Client: The target is the molybdopterin synthase sulfur carrier subunit from Pseudomonas: MILINYFASYRDRLNLGGEKIPLTNDLTSIEDVRQMLMARGEEWREVLGAGNLMCALNQELCQPSAAIEDFDEIAFFPPVTGG

The starting binder is this nanobody: EVQLVESGGGLVQPGGSLRLSCAASGRISDITRMAWYRQAPGKGRELVAGIFRDGETGYADSVKGRFTISRDNAKNTLYLQMNSLRPEDTAVYYCAASPPEFYFREGSGGRRWRYWGQGTLVTVSS

Structure prediction before any mutation:
């Protein structure tokens, strides 16, 4: 079971702040999760396929190649502009 | 800052039951994820059960149907009810928690669990 959070404009564009997904053997990295989510449809591909996408694993910034395990927490968000 | 203290471990015969408690020094209602891990002698630490803030739970296959994770936000306590205990459940059991709110750190490696208890020993012996 993986918790996924969508922040800032991603939350608004997907009309979804977060969800939980089952962890299957074919999901070993954040990149695997991102690709699975992008397969849902056009809006998902546009939002999560953005070249400037940022991600975090367990509340720490990371690369999409980061490995995931059961009960991990993933976040996807665009670059922060107000910082 | 969250401090976690486990209790409830002990010696029990096969088929018996124990309830583990994990008392938190801080408010757990804001913690997004909590879990119980165990480590048997000479083995690696393994996830036993996890619970999300919304109450959804998950279990390792080896304990499914026998163990129940729960949390009591009013008492700031995480529980593990262990039934039908087997000798292979013998281990030190650890409570783990994520940070209480979203906090993104730059340049850090992914730490799955920010806070850990010291552990409580469960021995299942005939």
């Amino acid at each position: 079971m993986i918790l996924i959070n969508y922040f800032a404009s991603y939350r608004d564009r997907l009309n979804l702040g977060g969800e939980k997904i089952p962890l299957t053997n074919d999901l070993t990295s954040i990149e695997d999760v991102r690709q699975m989510l992008m397969a849902r449809g056009e809006e998902w591909r546009e939002v999560l396929g953005a070249g400037n996408l940022m991600c975090a694993l367990n509340q720490e910034l990371c690369q999409p190649s980061a490995a995931i395990e059961d009960f991990d927490e993933i976040a996807f968000f665009p670059p922060v502009t107000g910082g | 800052e969250v401090q976690l203290v486990e209790s409830g471990g002990g010696l029990v015969q096969p088929g018996g039951s124990l309830r583990l408690s994990c008392a938190a020094s801080g408010r757990i209602s804001d913690i997004t994820r909590m879990a119980w891990y165990r480590q048997a002698p000479g083995k690696g630490r393994e996830l036993v059960a996890g619970i999300f803030r919304d109450g959804e739970t998950g279990y390792a296959d080896s304990v499914k149907g026998r163990f129940t994770i729960s949390r009591d936000n009013a008492k700031n306590t995480l529980y593990l009810q262990m039934n039908s205990l087997r000798p292979e459940d013998t281990a030190v059991y650890y409570c783990a928690a994520s940070p209480p709110e979203f906090y993104f750190r730059e340049g850090s490696g992914g730490r799955r669990w920010r806070y850990w208890g010291q552990g409580t020993l469960v021995t299942v012996s005939s």

Where do they meet?

Consultant: All structures and binding outcomes here are computed, not measured. The site spans target Asn58 to Leu61, the acidic stretch around Phe71, Lys20, and hydrophobic residues including Phe7 and Phe77. The nanobody's CDR2 loop faces target Lys20, while CDR3 runs along target Gln59 and Leu61. Numbering is sequential along each chain, not by an antibody scheme.

Client: Call the best design so far the reference. What does the binder mutation Y103V do?

Consultant: Tyr103 in CDR3 only grazes target Gln59. Predicted affinity is essentially unchanged, and the reference stays. Valine grazes the same residue, suggesting the ring contributes little.

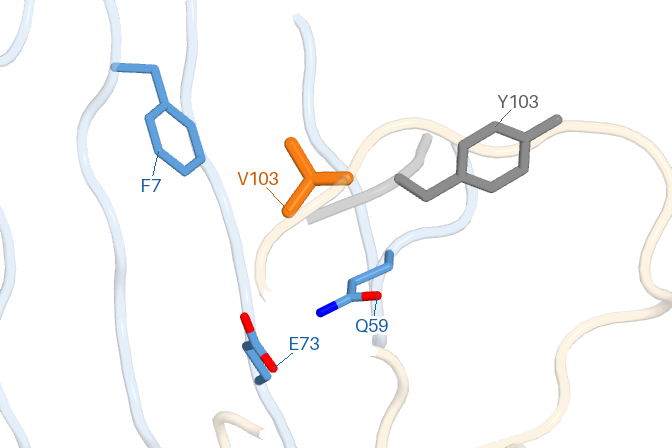
Y103V near target Phe7, Gln59 and Glu73, with the old side chain gray, the new one orange and target residues blue. Only one of the repeated predictions is pictured each time, with dashes for its possible hydrogen bonds; the text counts only contacts that most of the models share.

Client: What about R112L with W113Y?

Consultant: In CDR3, Arg112 forms salt bridges with target Glu69 and Asp72 and hydrogen-bonds to the target's Ala67 backbone, while Trp113 rests against target Phe71. The pair is predicted to destabilize the complex. No reliable pose emerges. Losing a positive charge beside two acids is a plausible cause, though neither mutation is isolated.

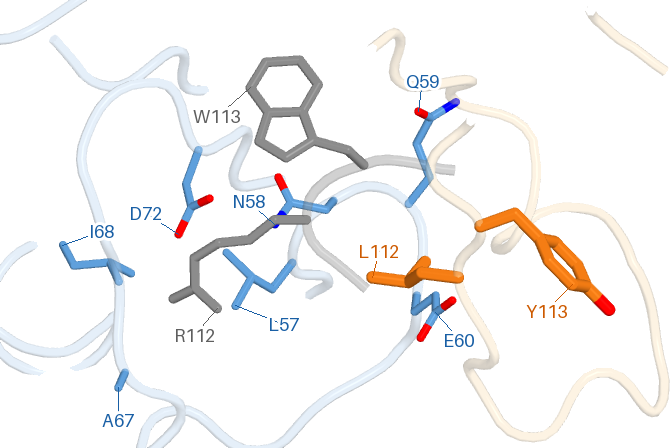
R112L and W113Y overlaid on the earlier pose, near target Ala67, Ile68 and Asp72.

Client: And P99I, E101S, F104I and R111D, all in CDR3?

Consultant: Pro99 and the Glu101 backbone contact target Gln59, Phe104 lies against target Phe7, Leu61 and Phe77, and Arg111 brushes target Asn58 and Glu60. This mutant is computed to be unfavorable. Its placement is uncertain, so contacts cannot single out a cause.

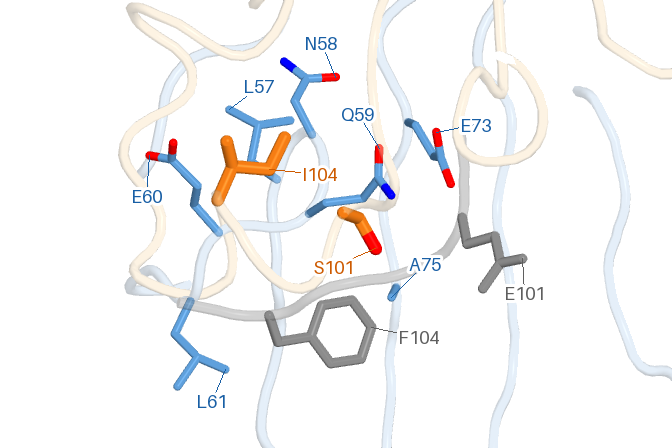
F104I and E101S overlaid on the earlier pose, near target Gln59, Leu61 and Glu73.

Client: How does S98D fare?

Consultant: Ser98 in CDR3 has only glancing contact with target Gln59. Predicted affinity increases, making this the reference. Aspartate is just as peripheral, but binder Arg53 gains a salt bridge to target Glu73 as binder Thr32 loses its hydrogen bond there. The benefit may be indirect.

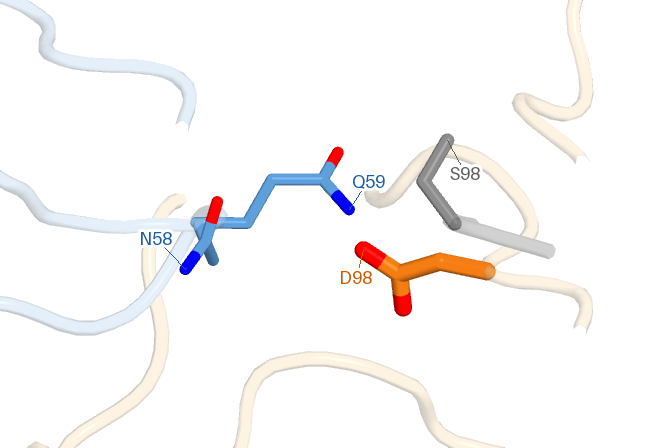
S98D beside target Asn58 and Gln59.

Client: What happens with T32H?

Consultant: Thr32 in CDR1 now has no persistent target contact. Predicted affinity decreases sharply, with no dependable pose. Histidine may be too bulky here, but the contacts do not show it.

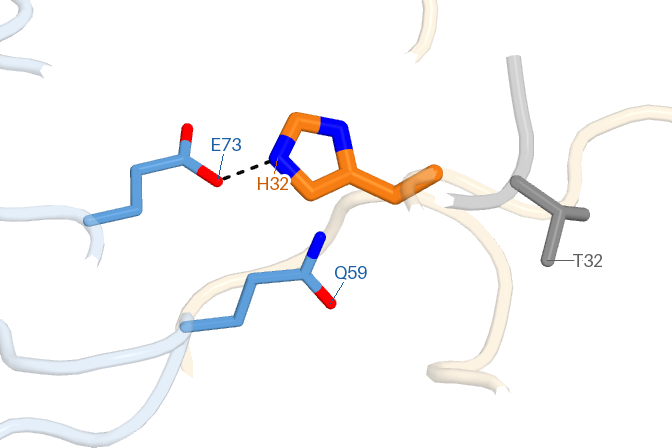
T32H near target Gln59 and Glu73.

Client: And P100R?

Consultant: Pro100 in CDR3 skims target Gln59. The mutation is computed to be unfavorable. The mutant cannot be placed reliably, leaving the reason open.

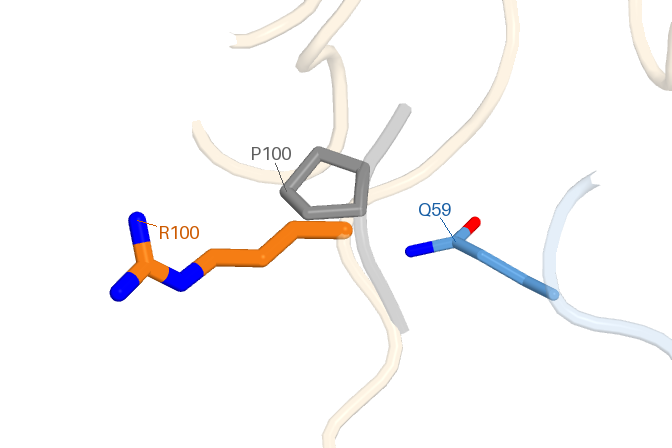
P100R beside target Gln59.

Client: Suppose E56D is paired with G107P?

Consultant: Glu56 in CDR2 forms a salt bridge with target Lys20, and Gly107 in CDR3 lightly touches target Glu60 and Leu61. Together the mutations are predicted to destabilize the complex. Asp56 meets target Met1 and lacks the bridge, while Pro107 adds no firm contact. The shorter acid may reach the lysine poorly in this pose.

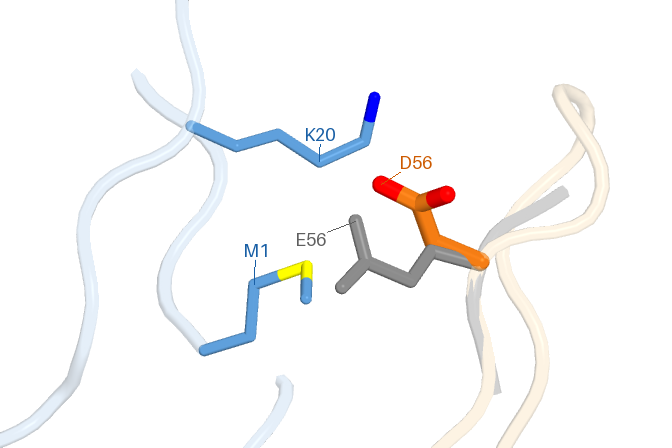
E56D near target Met1 and Lys20, with the old binder overlaid on the new pose.

Client: What of G50I, D98H, F104I and R112S?

Consultant: Gly50 in CDR2 grazes target Phe71, and Asp98 grazes target Gln59. Phe104 covers a target patch including Phe7, Ala56, Leu61 and Phe77, and Arg112 pairs with target Glu69 and Asp72. The set is computed to be strongly unfavorable. No trustworthy pose results. Removing Arg112 is again a suspect, but any of the mutations could contribute.

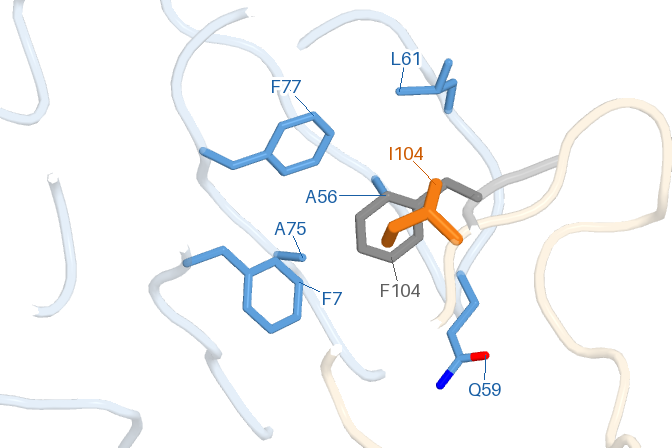
F104I among target Phe7, Ala56, Leu61 and Phe77.

Client: How about T57A with W113Y?

Consultant: Thr57 in CDR2 has no lasting target contact, and Trp113 leans on target Phe71. Predicted affinity decreases. Neither new residue holds a steady contact, and binder Arg112 loses its hydrogen bond to target Ala67. The smaller ring may cover Phe71 less well, though T57A could also be responsible.

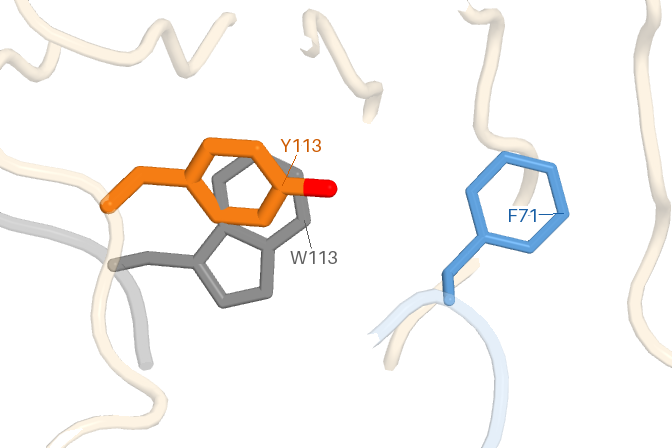
W113Y beside target Phe71.

Client: And T57A alone?

Consultant: It replaces the same noncontacting threonine and is predicted to destabilize the complex. Ala57 just reaches target Met1 and Phe71, while binder Arg53 loses its bridge to target Glu73 and framework Leu47 leaves target Phe71. That suggests an indirect shift in this background. It also means W113Y cannot simply be blamed for the previous result.

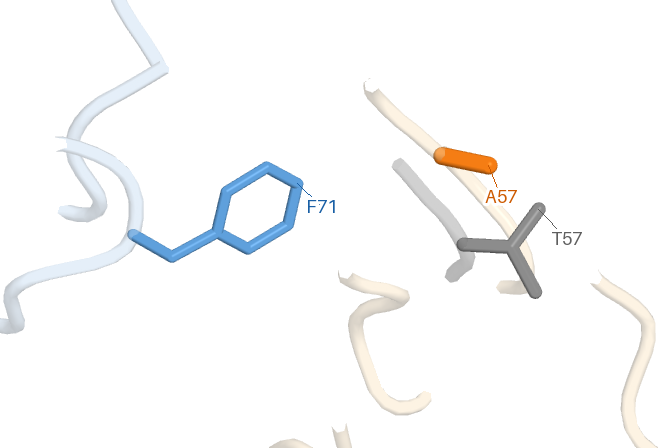
T57A near target Phe71.

Client: What do E56D, Y103V, F104I and E106P do together?

Consultant: Glu56 pairs with target Lys20, Tyr103 has no steady partner, Phe104 covers the hydrophobic patch, and Glu106 brushes target Leu61. The combination is computed to be favorable and becomes the reference. Asp56 keeps the salt bridge this time, the Val103 backbone hydrogen-bonds to target Gln59, Ile104 sits against target Ala56, Leu61 and Phe77, and Pro106 skims target Glu60. Proline and beta-branched residues restrict the backbone, so they may jointly shape CDR3 to fit, but none earns individual credit.

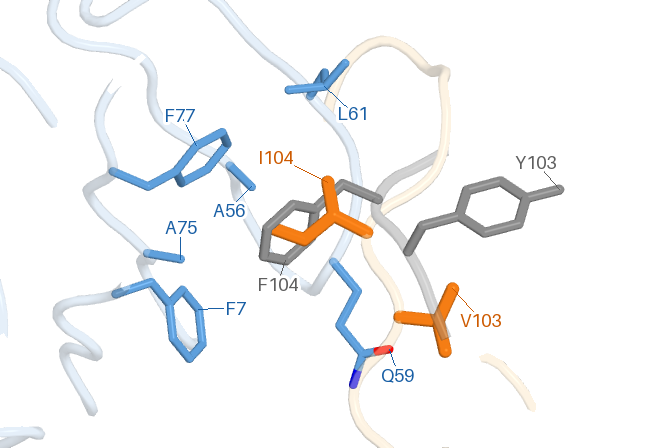
F104I and Y103V near target Ala56, Gln59, Leu61 and Phe77.

Client: On that background, what about T57A with G107P?

Consultant: Thr57 lightly touches target Met1 and Phe71, as Gly107 does target Glu60 and Leu61. Predicted affinity increases, and both mutations carry forward. Ala57 remains marginal, Pro107 packs against target Leu61, and binder Ser108 gains a hydrogen bond to target Glu60. Both mutations appear in earlier unfavorable mutants, so their value seems to depend on context, perhaps on the altered CDR3.

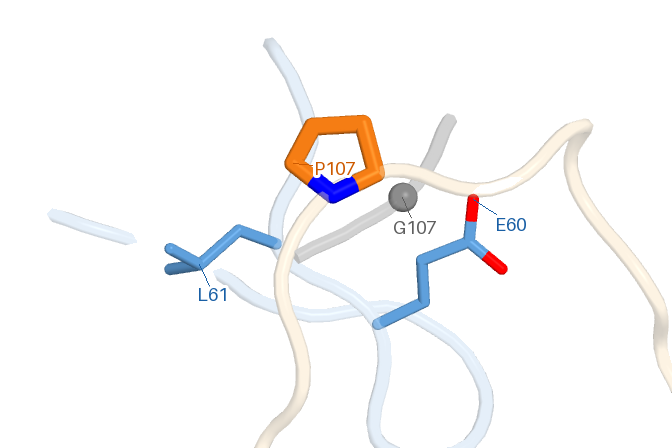
G107P beside target Glu60 and Leu61.

Client: And I51L with S108Y?

Consultant: Ile51 in CDR2 scarcely reaches target Phe71, while Ser108 hydrogen-bonds to target Glu60 through both backbone and side chain. The pair is predicted to destabilize the complex greatly. Leu51 stays peripheral, Tyr108 keeps only the backbone bond, and binder Phe102 loses its packing. A short hydroxyl probably suits that carboxylate better than a long phenol, though I51L may contribute.

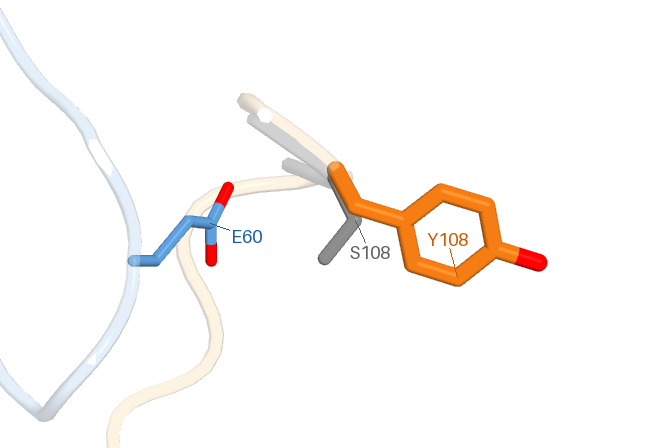
S108Y beside target Glu60.

Client: What about M34E, P99I and P100R?

Consultant: Met34 in CDR1 and Pro100 have no stable target contact, and Pro99 grazes target Gln59. These mutations are predicted to stabilize the complex, giving a new reference. The backbones of binder Ile99 and Glu101 now hydrogen-bond to target Gln59, and binder Trp113 regains target Phe71, although binder Phe102 loses contacts. Arg100 brushes target Gln59 and Glu73, and Glu34 has no steady partner. Replacing both prolines may free the backbone to bond. P100R alone is unfavorable on an earlier background, so the benefit probably depends on its surroundings.

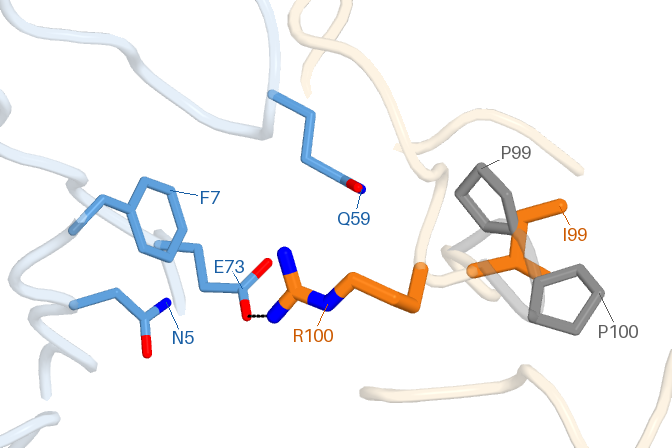
P99I and P100R near target Asn5, Phe7, Gln59 and Glu73.

Client: How do D54G, R105F and R111E fare?

Consultant: Asp54 in CDR2 forms a salt bridge with target Lys20. Arg105 hydrogen-bonds to the target backbone at Asn58, Gln59 and Leu61, and the Arg111 backbone bonds to target Glu60. Predicted affinity decreases steeply. Gly54 and Phe105 hold no steady contacts, and Glu111 only skims Glu60. Lost polar anchors and an acid facing an acid could each matter.

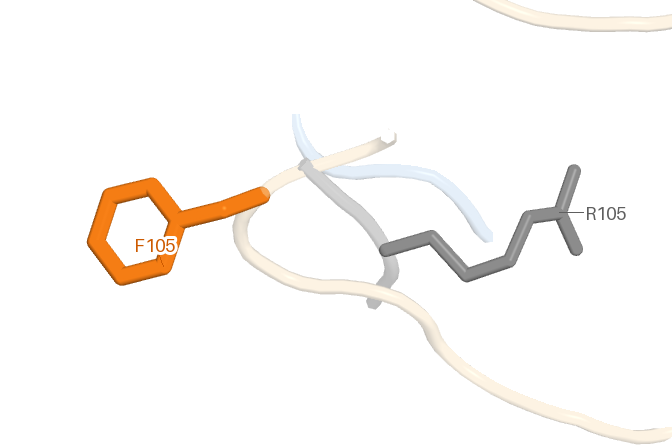
R105F, with the old binder overlaid on the new pose.

Client: And D98N?

Consultant: Asp98 sits near target Glu73, a like charge. The mutation is computed to be unfavorable, so aspartate stays. Asn98 lightly touches target Asn58, Gln59 and Glu73. Binder Arg33 gains a bridge to Glu73, while binder Gly109 loses its backbone bond to target Glu60. These mixed changes do not clearly explain the preference for aspartate.

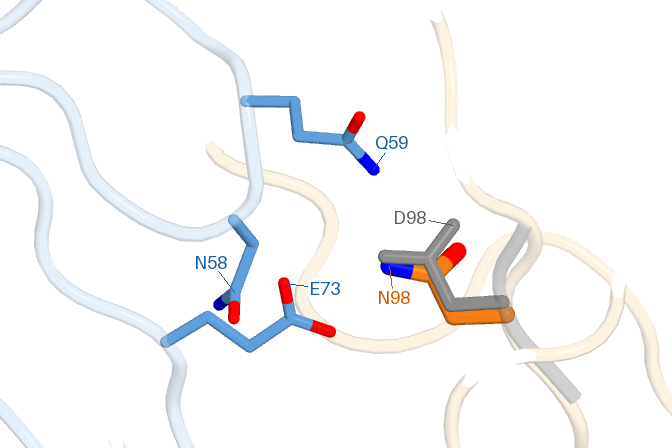
D98N near target Asn58, Gln59 and Glu73.

Client: Which design comes out best overall?

Consultant: The one carrying M34E, E56D, T57A, S98D, P99I, P100R, Y103V, F104I, E106P and G107P. Its predicted affinity increases greatly over the start, and its modelled interface is moderately confident. Its sequence is: EVQLVESGGGLVQPGGSLRLSCAASGRISDITREAWYRQAPGKGRELVAGIFRDGDAGYADSVKGRFTISRDNAKNTLYLQMNSLRPEDTAVYYCAADIREFVIRPPSGGRRWRYWGQGTLVTVSS

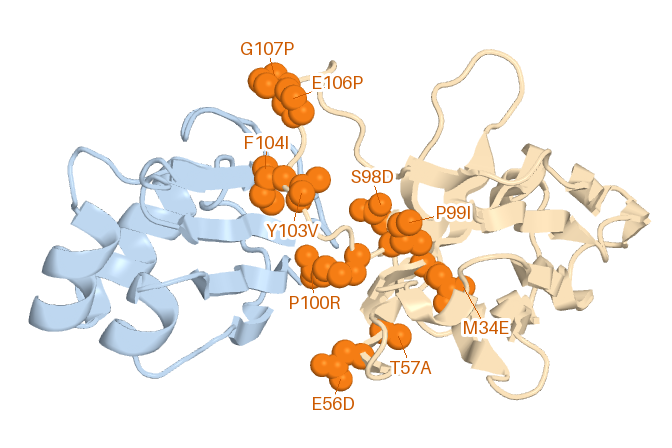
The final complex, with the target pale blue, the binder pale orange and side chains that differ from the start as orange spheres.

Client: So what does this target want from a binder?

Consultant: The predictions favor a CDR3 whose backbone hydrogen-bonds along target Gln59 to Leu61. In that loop they favor a hydrophobic side chain at 104, Arg105, Pro107 against target Leu61, a small hydroxyl at 108 for target Glu60, and aspartate at 98. Complementary charges flank it: binder Asp54 and Asp56 for target Lys20, and binder Arg112 for target Glu69 and Asp72. Binder aromatics Phe52 and Trp113 cover target Phe71, and binder Arg33 bonds to target Asn58, though positions 33 and 52 are never varied.

They disfavor histidine at binder position 32, and combinations that strip the charged anchors or put a bulky ring at 108. They also caution against judging a mutation in only one setting, since T57A and P100R are each computed to be unfavorable alone, yet both belong to the best design.